# Designing a minibinder for a RelE/ParE family toxin

The target is a type II toxin-antitoxin system RelE/ParE family toxin from the DPANN group.

Target sequence: MVYAVFATENLKKELSKLSQQTQTKITKIFLQLKENPYVGDSLKYKFFREKRIKEKRLYYLIYENLSAVLVVAIGGKKTQQKTINHIIYYLSEYKKYMENLFKK

Starting binder: SQEEKEERLARIIKRLRERGELTVENVLKAARELGLYEPIEPEPGMSEREYLRRTFVALQASMGEYLSSLPFPINQ

In silico complex, binder last:
Amino acid sequence: MVYAVFATENLKKELSKLSQQTQTKITKIFLQLKENPYVGDSLKYKFFREKRIKEKRLYYLIYENLSAVLVVAIGGKKTQQKTINHIIYYLSEYKKYMENLFKK
Amino acid sequence: SQEEKEERLARIIKRLRERGELTVENVLKAARELGLYEPIEPEPGMSEREYLRRTFVALQASMGEYLSSLPFPINQ
């Protein structure tokens, strides 16, 4: 099964600020998510996952009905709970956006 | 060149986002006009959504990792 992987604009901006070495590791993670998005640790929901990269965590949402993944945030351990709460607050907006992305 | 085509696609994606028209279908139409991927053959019983998804994955593969991080404007 191959999943389409997307990232938010804000995440793309955050990624561009990271070292080239870290960006290369994140790119490899995107390849892993295409093949199996369940490689990350589940958070509050099975579709809500984190993947660790050194001291940072990459947060993403699995939309199984679309066979797609949306990567939404990156952050460290200290901000983990704040980041998780923020993503949960916006779940319905992420879902609506992803559904509209695949409309005709 | 491939890099020039990818840069042109990135600009088109920005315009699509600004106009509220950023969809997989519209990105694929632009990418095809730029010659960035070869259309896949539809399979019997394949839905239009699945065809779009499979075609988008093919585009992502042809562009390496660039399109795996498409900018989608979610107001945060």
């Amino acid at each position: 099964m191959v999943y389409a992987v997307f990232a938010t604009e804000n995440l793309k901006k955050e990624l561009s600020k990271l070292s080239q070495q870290t960006q290369t590791k994140i790119t490899k993670i995107f390849l892993q998510l295409k093949e199996n998005p369940y490689v990350g640790d589940s958070l509050k929901y099975k579709f809500f996952r984190e993947k660790r990269i050194k001291e940072k965590r990459l947060y993403y949402l699995i939309y199984e009905n679309l066979s797609a993944v949306l990567v939404v945030a990156i952050g460290g351990k200290k901000t983990q709970q704040k980041t998780i709460n923020h993503i949960i607050y916006y779940l319905s907006e992420y879902k609506k956006y992803m559904e509209n992305l695949f409309k005709k | 060149s491939q890099e020039e085509k990818e840069e042109r696609l990135a600009r088109i994606i920005k315009r699509l986002r600004e106009r509220g028209e950023l969809t997989v279908e519209n990105v694929l139409k632009a990418a095809r006009e730029l010659g960035l991927y070869e259309p896949i053959e539809p399979e019997p019983g394949m839905s239009e959504r699945e065809y779009l998804r499979r075609t988008f994955v093919a585009l992502q593969a042809s562009m390496g990792e660039y399109l795996s991080s498409l900018p989608f404007p979610i107001n945060q």

Every structure here, and every gain or loss in binding, is computed rather than measured.

## 1. S68L/S69F

Binder Ser68 has no steady contact, and Ser69 only grazes target Val5, Ala7 and Lys12. What do hydrophobic residues do on this strand?

Result: The design outperforms the start in silico and becomes the running best. Phe69 packs on target Ala7, Lys12 and Leu15, Leu68 brushes Val5, Phe6 and Ala7, and binder Tyr66 and Leu67 gain contacts. More buried nonpolar surface probably helps.

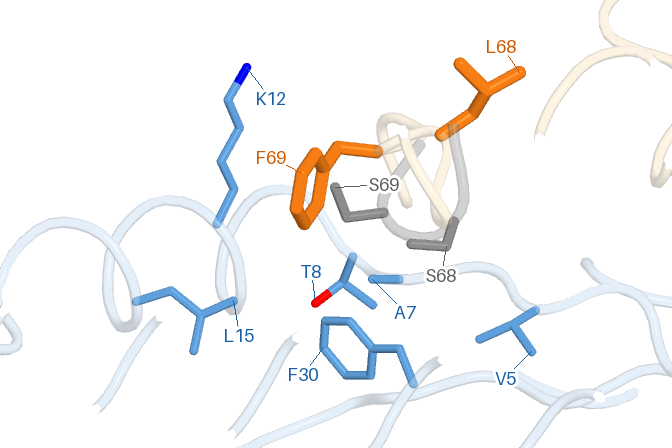
S68L/S69F near target Val5, Ala7, Lys12 and Leu15, with old side chains gray, new ones orange and target residues blue. Each close-up shows one of several predicted models, with close polar atoms joined by dashes; the text follows the consensus of the predictions, so the two can differ.

## 2. L22G/F56M/L67E

Binder Leu22 rests on target Leu101, Phe56 on Phe6, and Leu67 on Val5, Phe6, Ala7 and Phe30. How does changing all three play out?

Result: The mutations are predicted to impair binding and are dropped. No reliable pose emerges, though a charged glutamate plausibly suits Leu67's greasy site poorly.

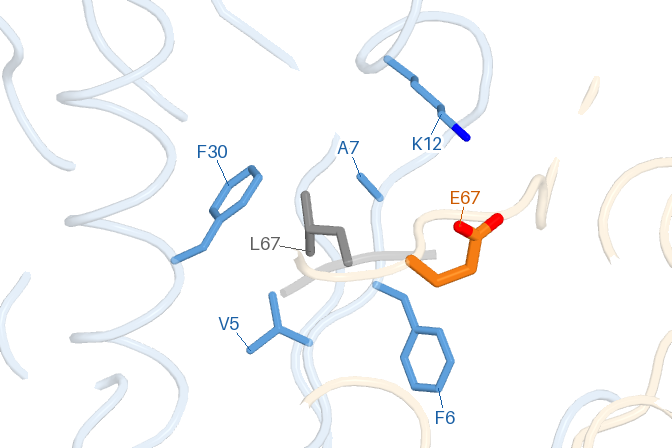
L67E with target Val5, Phe6, Ala7 and Phe30.

## 3. Q60F/N75F

Binder Gln60 hydrogen-bonds to the backbone of target Val5, while Asn75 skims Asn10. Can phenylalanines stand in?

Result: This design underperforms badly in silico and is discarded. Its placement is uncertain, but a phenylalanine side chain cannot make Gln60's hydrogen bond, which may contribute.

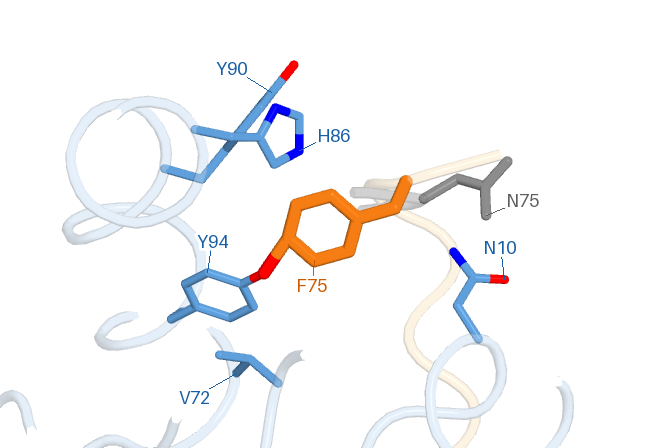
N75F with target Asn10, His86 and Tyr90.

## 4. A10E/R17E/R53K

Binder Ala10 has no steady partner, Arg17 grazes target Tyr97, and Arg53 lies against Ala4 and Ser67. What follows from rearranging charges?

Result: Binding is predicted to improve, making this the running best. Glu10 forms a salt bridge with target Lys12, Lys53 bonds to Val2's backbone and packs on Ser67, and Glu17 makes no lasting contact. Added acid may suit this lysine-rich target.

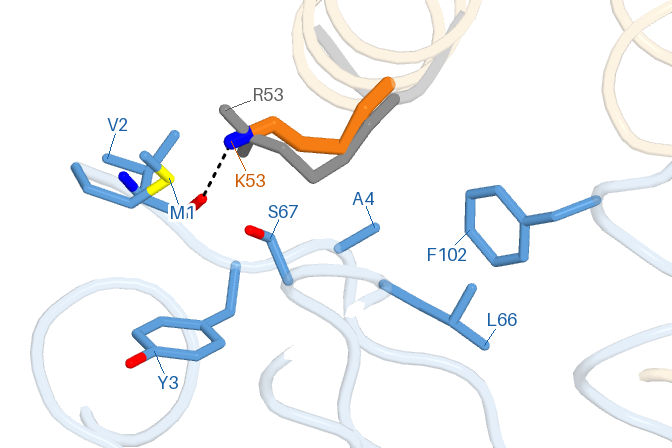
R53K with target Val2, Ala4 and Ser67.

## 5. P71E/F72Q

The backbone of binder Pro71 hydrogen-bonds to target Tyr97, and Phe72 packs on Thr8, Tyr94 and Tyr97. How does a more polar loop fare?

Result: It underperforms in silico, so the running best stands. Glu71 has no steady contact, while Gln72 meets target Asn10 and bonds to Tyr94. That bond apparently cannot replace the lost grip on Tyr97.

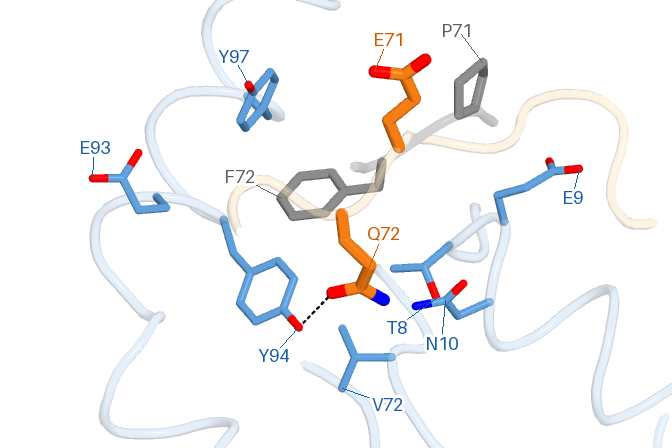
P71E/F72Q with target Thr8, Tyr94 and Tyr97.

## 6. F56I/L67M/I74P

Binder Phe56 touches target Phe6, Leu67 covers Val5, Phe6, Ala7 and Phe30, and Ile74 meets Tyr90 and Glu93. Do different nonpolar shapes matter?

Result: The design outperforms the running best in silico and replaces it. Met67 keeps all of leucine's partners, Pro74 packs on target Asn10, and Ile56 only brushes Ala4 and Phe6. The contacts do not clearly explain the gain.

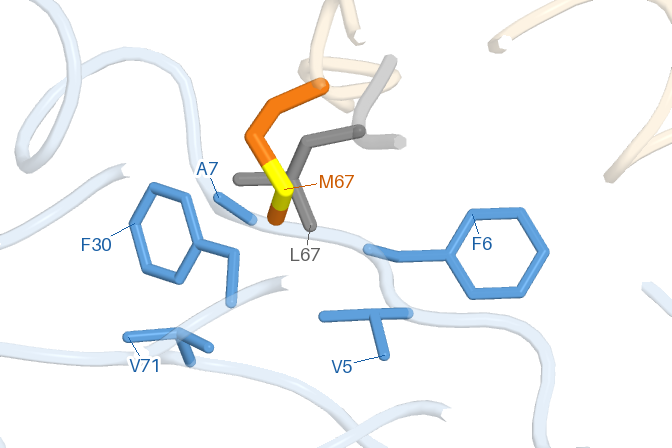
L67M with target Val5, Phe6, Ala7 and Phe30.

## 7. L22I/R49N/N75Q

Binder Leu22 packs on target Leu101, Arg49 bonds to Asn65's backbone, and Asn75 grazes His86. What happens with these replacements?

Result: They are predicted to impair binding severely and are not kept. Gln75 reaches target Tyr90, but Ile22 barely meets Leu101 and Asn49 loses its partner. Salt bridges to target Glu9 and Lys12 also vanish, suggesting a wider shift.

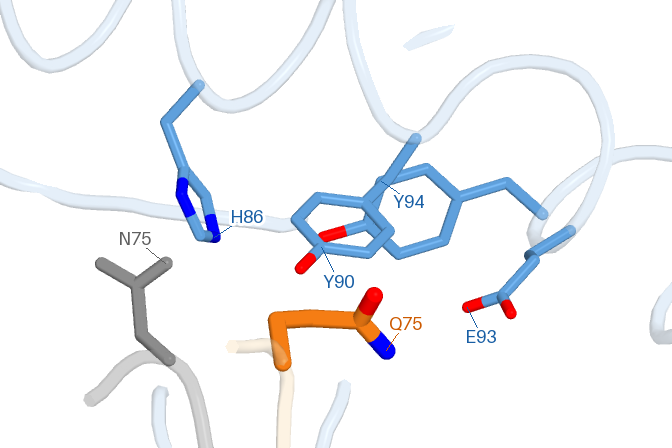
N75Q with target His86 and Tyr90, the old binder overlaid on the new pose.

## 8. R49Q/M67S/L70Y

Binder Arg49 bonds to target Asn65's backbone, and Met67 covers the patch around Phe30. Leu70 packs on Phe6, Tyr97 and Leu101 and pairs backbones with Ala7 and Glu9. What do uncharged polar groups do here?

Result: The design falls away, underperforming heavily in silico, and is dropped. Gln49 keeps its bond, but Ser67 loses its contacts, and Tyr70 shifts to target Glu9 and Lys12 without the backbone pairing. Lost packing and strand pairing are likely causes.

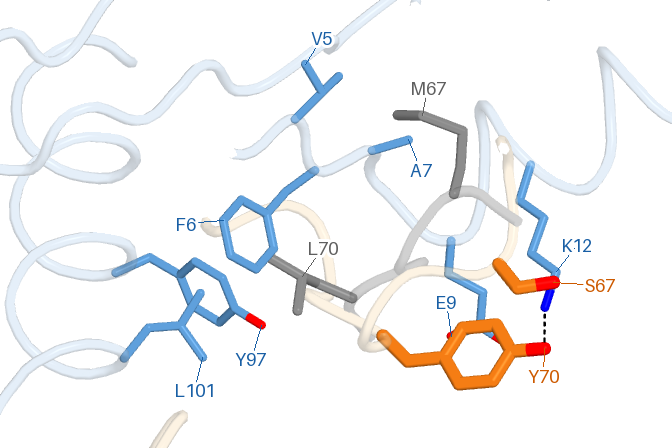
M67S/L70Y with target Phe6, Ala7, Glu9 and Tyr97.

## 9. A58K/G64S

Neither binder Ala58 nor Gly64 steadily touches the target. Does changing them register?

Result: The pair is predicted to improve binding and joins the running best. Neither new residue makes steady contact. Binder Val57 gains target Ala4 and Tyr66 gains Thr27, while binder Leu70 loses Leu101. Any benefit seems indirect, and the contacts leave it unexplained.

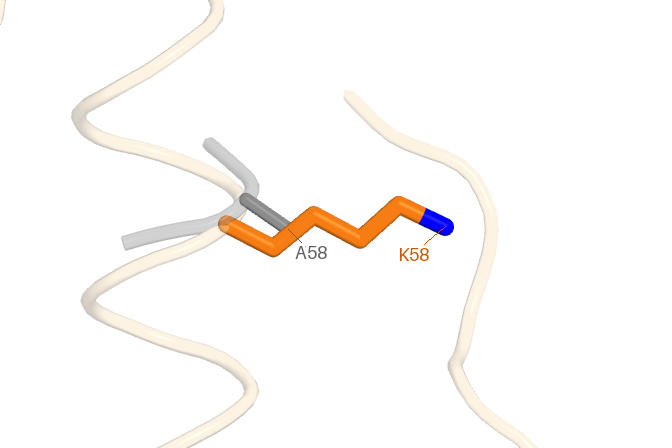
A58K, with no target residue close enough to draw.

## 10. L70T/F72P

Binder Leu70 packs on target Phe6 and Tyr97 while pairing with Ala7 and Glu9, and Phe72 touches Glu93, Tyr94 and Tyr97. Will smaller residues serve?

Result: A large impairment of binding is predicted, and the running best stays. Thr70 contacts only target Glu9, and Pro72 only Tyr97. The strand probably loses both its hydrophobic anchor and its backbone pairing.

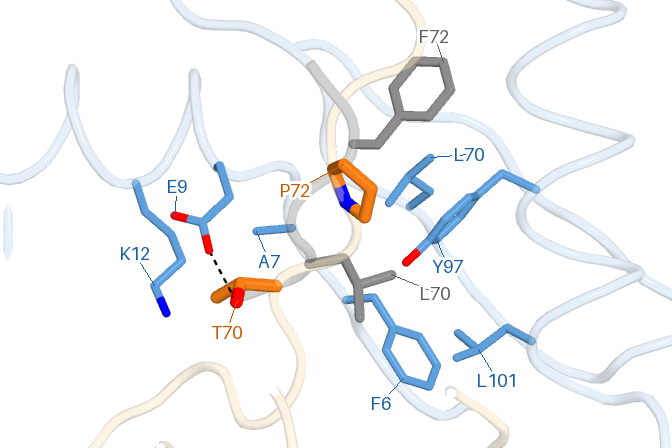
L70T/F72P with target Phe6, Glu9 and Tyr97.

## 11. I56Y/Y66V

Binder Ile56 now packs on target Phe6. Tyr66 lies on Thr27 and Leu31, its backbone bonded to Lys34. What if the ring moves from one position to the other?

Result: The design underperforms markedly in silico and is set aside. Tyr56 packs on target Ala4 and Phe6, and Val66 on Thr27 and Phe30. Position 66 gives up Leu31 and Lys34, and binder Leu68 leaves Phe6, which may outweigh the gains.

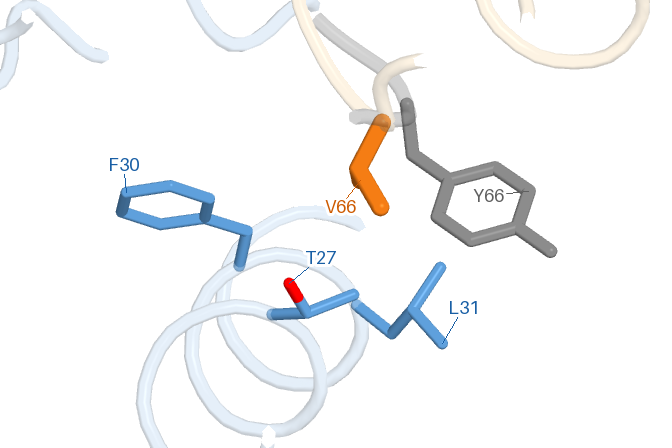
Y66V with target Thr27, Phe30 and Leu31.

## 12. E10H/L70F/F72K

Binder Glu10 pairs with target Lys12, Leu70 sits on Phe6 and Tyr97, and Phe72 on Glu93, Tyr94 and Tyr97. How do histidine, phenylalanine and lysine compare?

Result: They are predicted to impair binding and are left behind. His10 loses the salt bridge, Phe70 leaves target Phe6, and Lys72 barely reaches Tyr97. Each loss could contribute.

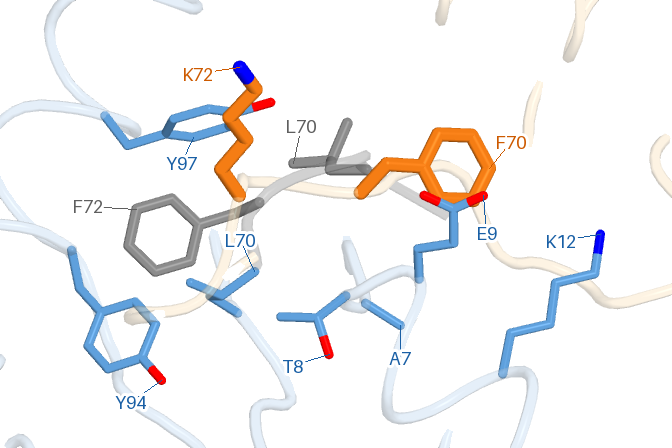
L70F/F72K with target Ala7, Glu9, Tyr94 and Tyr97.

## 13. E17R/L70F/P71G

Binder Glu17 skims target Tyr97, Pro71 skims Glu9 and Tyr97, and Leu70 pairs with Ala7 and Glu9. What does Phe70 do in this company?

Result: In silico the design underperforms by a wide margin, so it is not retained. Arg17 gains a salt bridge to target Glu9 and Gly71's backbone bonds to Tyr97, but Phe70 keeps only Phe6. As with the other replacements of binder Leu70, disrupted strand pairing is a likely cost.

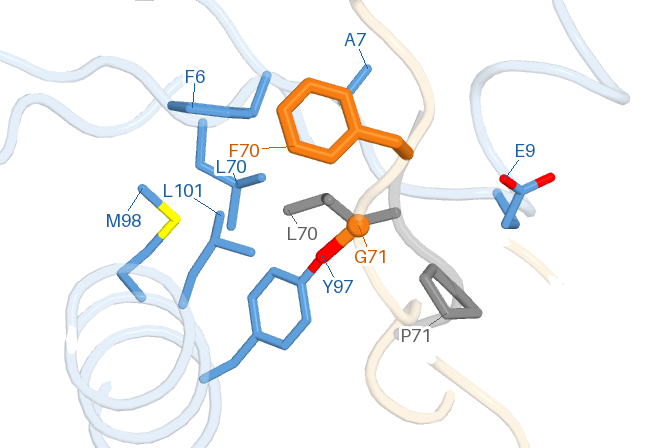
L70F/P71G with target Phe6, Ala7, Glu9 and Tyr97.

## 14. R49I/A61S

In the running best, binder Arg49 and Ala61 lack steady target contacts. What comes of changing these helix positions?

Result: This design outperforms in silico and takes over as the running best. Ile49 brushes target Phe102 and Ser61 brushes Lys34. Binder Lys53 gains Asn65 and Leu66, and Gln60 packs on Val5, so the helix may sit more snugly.

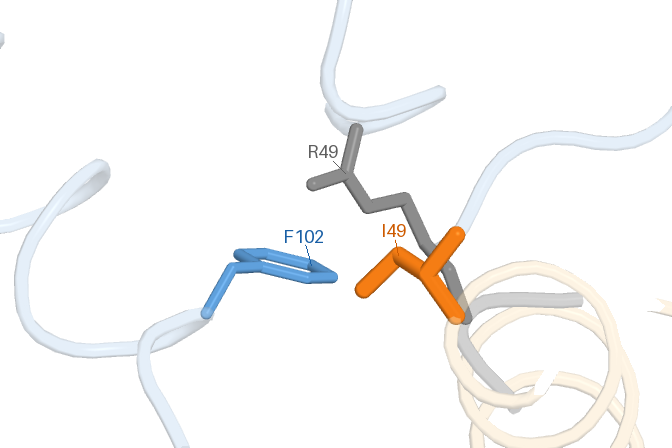
R49I with target Phe102.

## 15. L22A/L68F

Binder Leu22 packs on target Leu101. Leu68 packs on Phe6 and pairs backbones with Val5 and Ala7. What if one shrinks and the other grows?

Result: Predicted binding is strongly impaired, and both mutations are dropped. Ala22 hardly reaches target Leu101, Phe68 loses the Val5 pairing, and binder Ile56 and Gln60 shed contacts. The ring may crowd the neighboring helix.

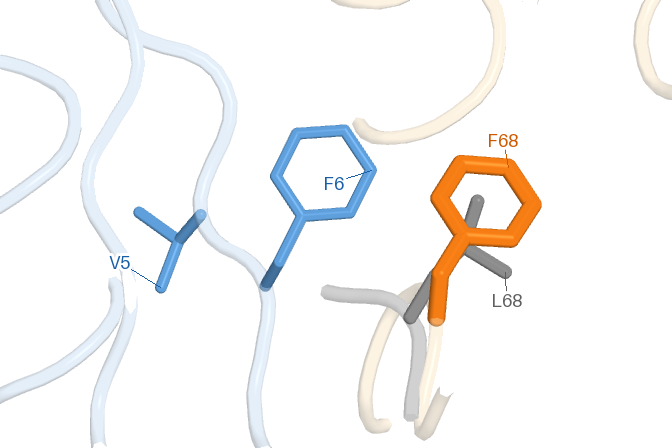
L68F with target Val5 and Phe6.

## 16. L22R/E25N/L68S

Binder Leu22 and Leu68 rest on target Leu101 and Phe6 respectively, while Glu25 grazes Lys104. How does the interface take three polar replacements?

Result: The design underperforms drastically in silico, leaving the running best unchanged. No dependable pose is found, but removing two hydrophobic contacts is a plausible cause.

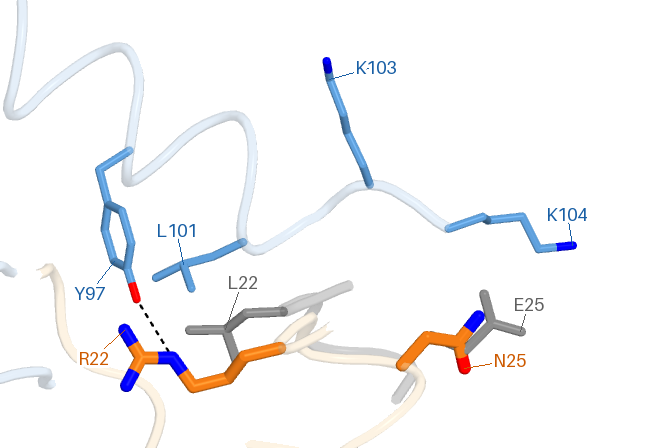
L22R/E25N with target Leu101, Lys103 and Lys104.

## 17. E10R/L68Y

Binder Glu10 forms a salt bridge with target Lys12, and Leu68 lies along Val5, Phe6 and Ala7. What do a reversed charge and a tyrosine bring?

Result: They are predicted to impair binding greatly and are discarded. Arg10 has no steady contact and may be repelled by target Lys12. Tyr68 packs on Val5 and Phe30 but, like Phe68, loses the Val5 backbone pairing, again suggesting too much bulk.

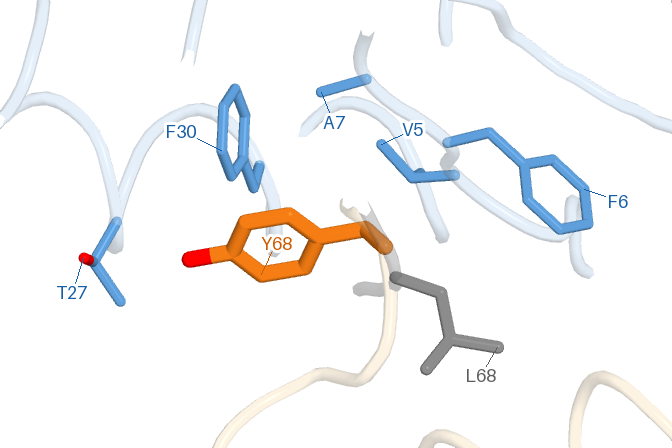
L68Y with target Val5, Phe6 and Phe30.

## 18. Q60E/F72M

Binder Gln60 packs on target Ala4 and Val5 and bonds to Val5's backbone and Lys34. Phe72 packs on Thr8, Tyr94 and Tyr97. How do glutamate and methionine fare?

Result: Improved binding is predicted, and this becomes the running best. Glu60 keeps its partners and now forms a salt bridge with target Lys34. Met72 keeps phenylalanine's contacts and adds target Leu70. Charge pairing and flexible packing may both help.

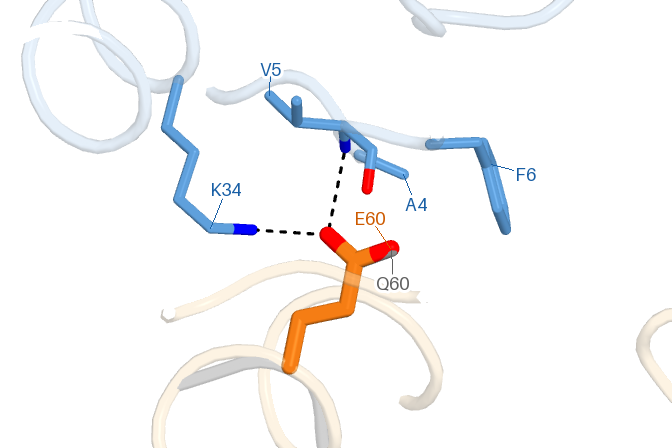
Q60E with target Ala4, Val5 and Lys34.

## 19. E17Q/L68D

Binder Glu17 now packs on and hydrogen-bonds to target Tyr97, while Leu68 holds Val5, Phe6 and Ala7. What if one loses a charge and the other gains one?

Result: The design underperforms sharply in silico and is not kept. Its pose is unresolved, though burying aspartate beside target Phe6 would probably be costly.

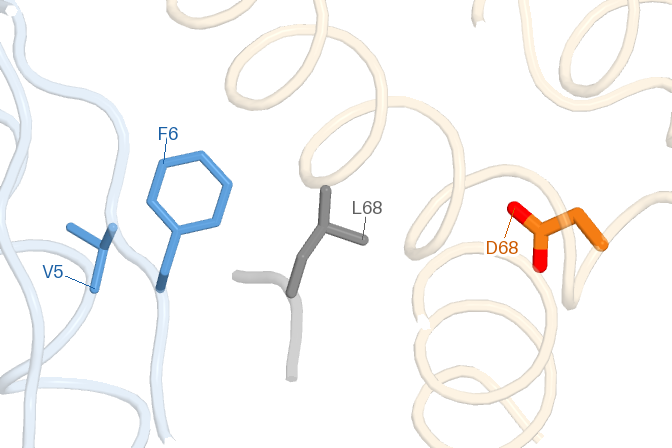
L68D with target Val5 and Phe6, the variant overlaid on the earlier design's pose.

## What the predictions favor

Design 18 is the overall best, with a confidently modelled interface and far better predicted binding than the start.

Final binder: SQEEKEERLERIIKRLEERGELTVENVLKAARELGLYEPIEPEPGMSEIEYLKRTIVKLESSMSEYMLFLPMPPNQ

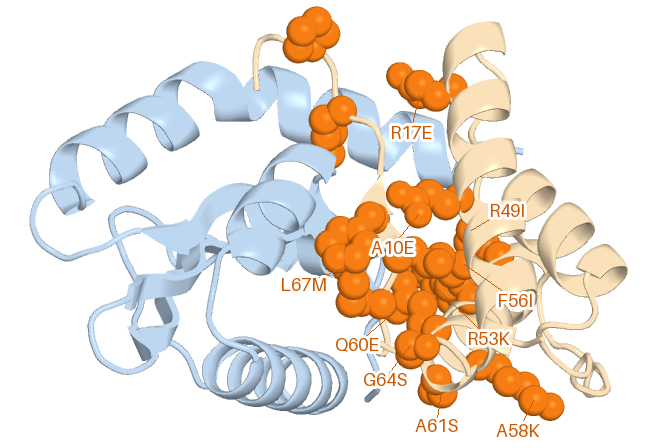
The final complex, target pale blue and binder pale orange, with side chains that differ from the start as orange spheres.

Mutations always came in groups, so each position's role is an inference.

The predictions favor a binder strand paired with target Val5, Ala7 and Glu9, with leucines at binder positions 68 and 70 packing on target Phe6. Around them, binder position 67 suits methionine or leucine against target Phe30, Phe69 covers Ala7 and Lys12, and position 72 suits methionine or phenylalanine against Tyr94 and Tyr97. Binder Leu22 on target Leu101, Ile56 on Phe6 and Tyr66 on Leu31 extend the packing. At the edges, glutamates at binder positions 10 and 60 complement target Lys12 and Lys34.

The predictions disfavor aromatic or small polar residues at binder positions 68 and 70, polar ones at 67 and 72, replacing Leu22, and removing the acid at position 10. Added contacts do not appear to compensate when the strand pairing is disturbed.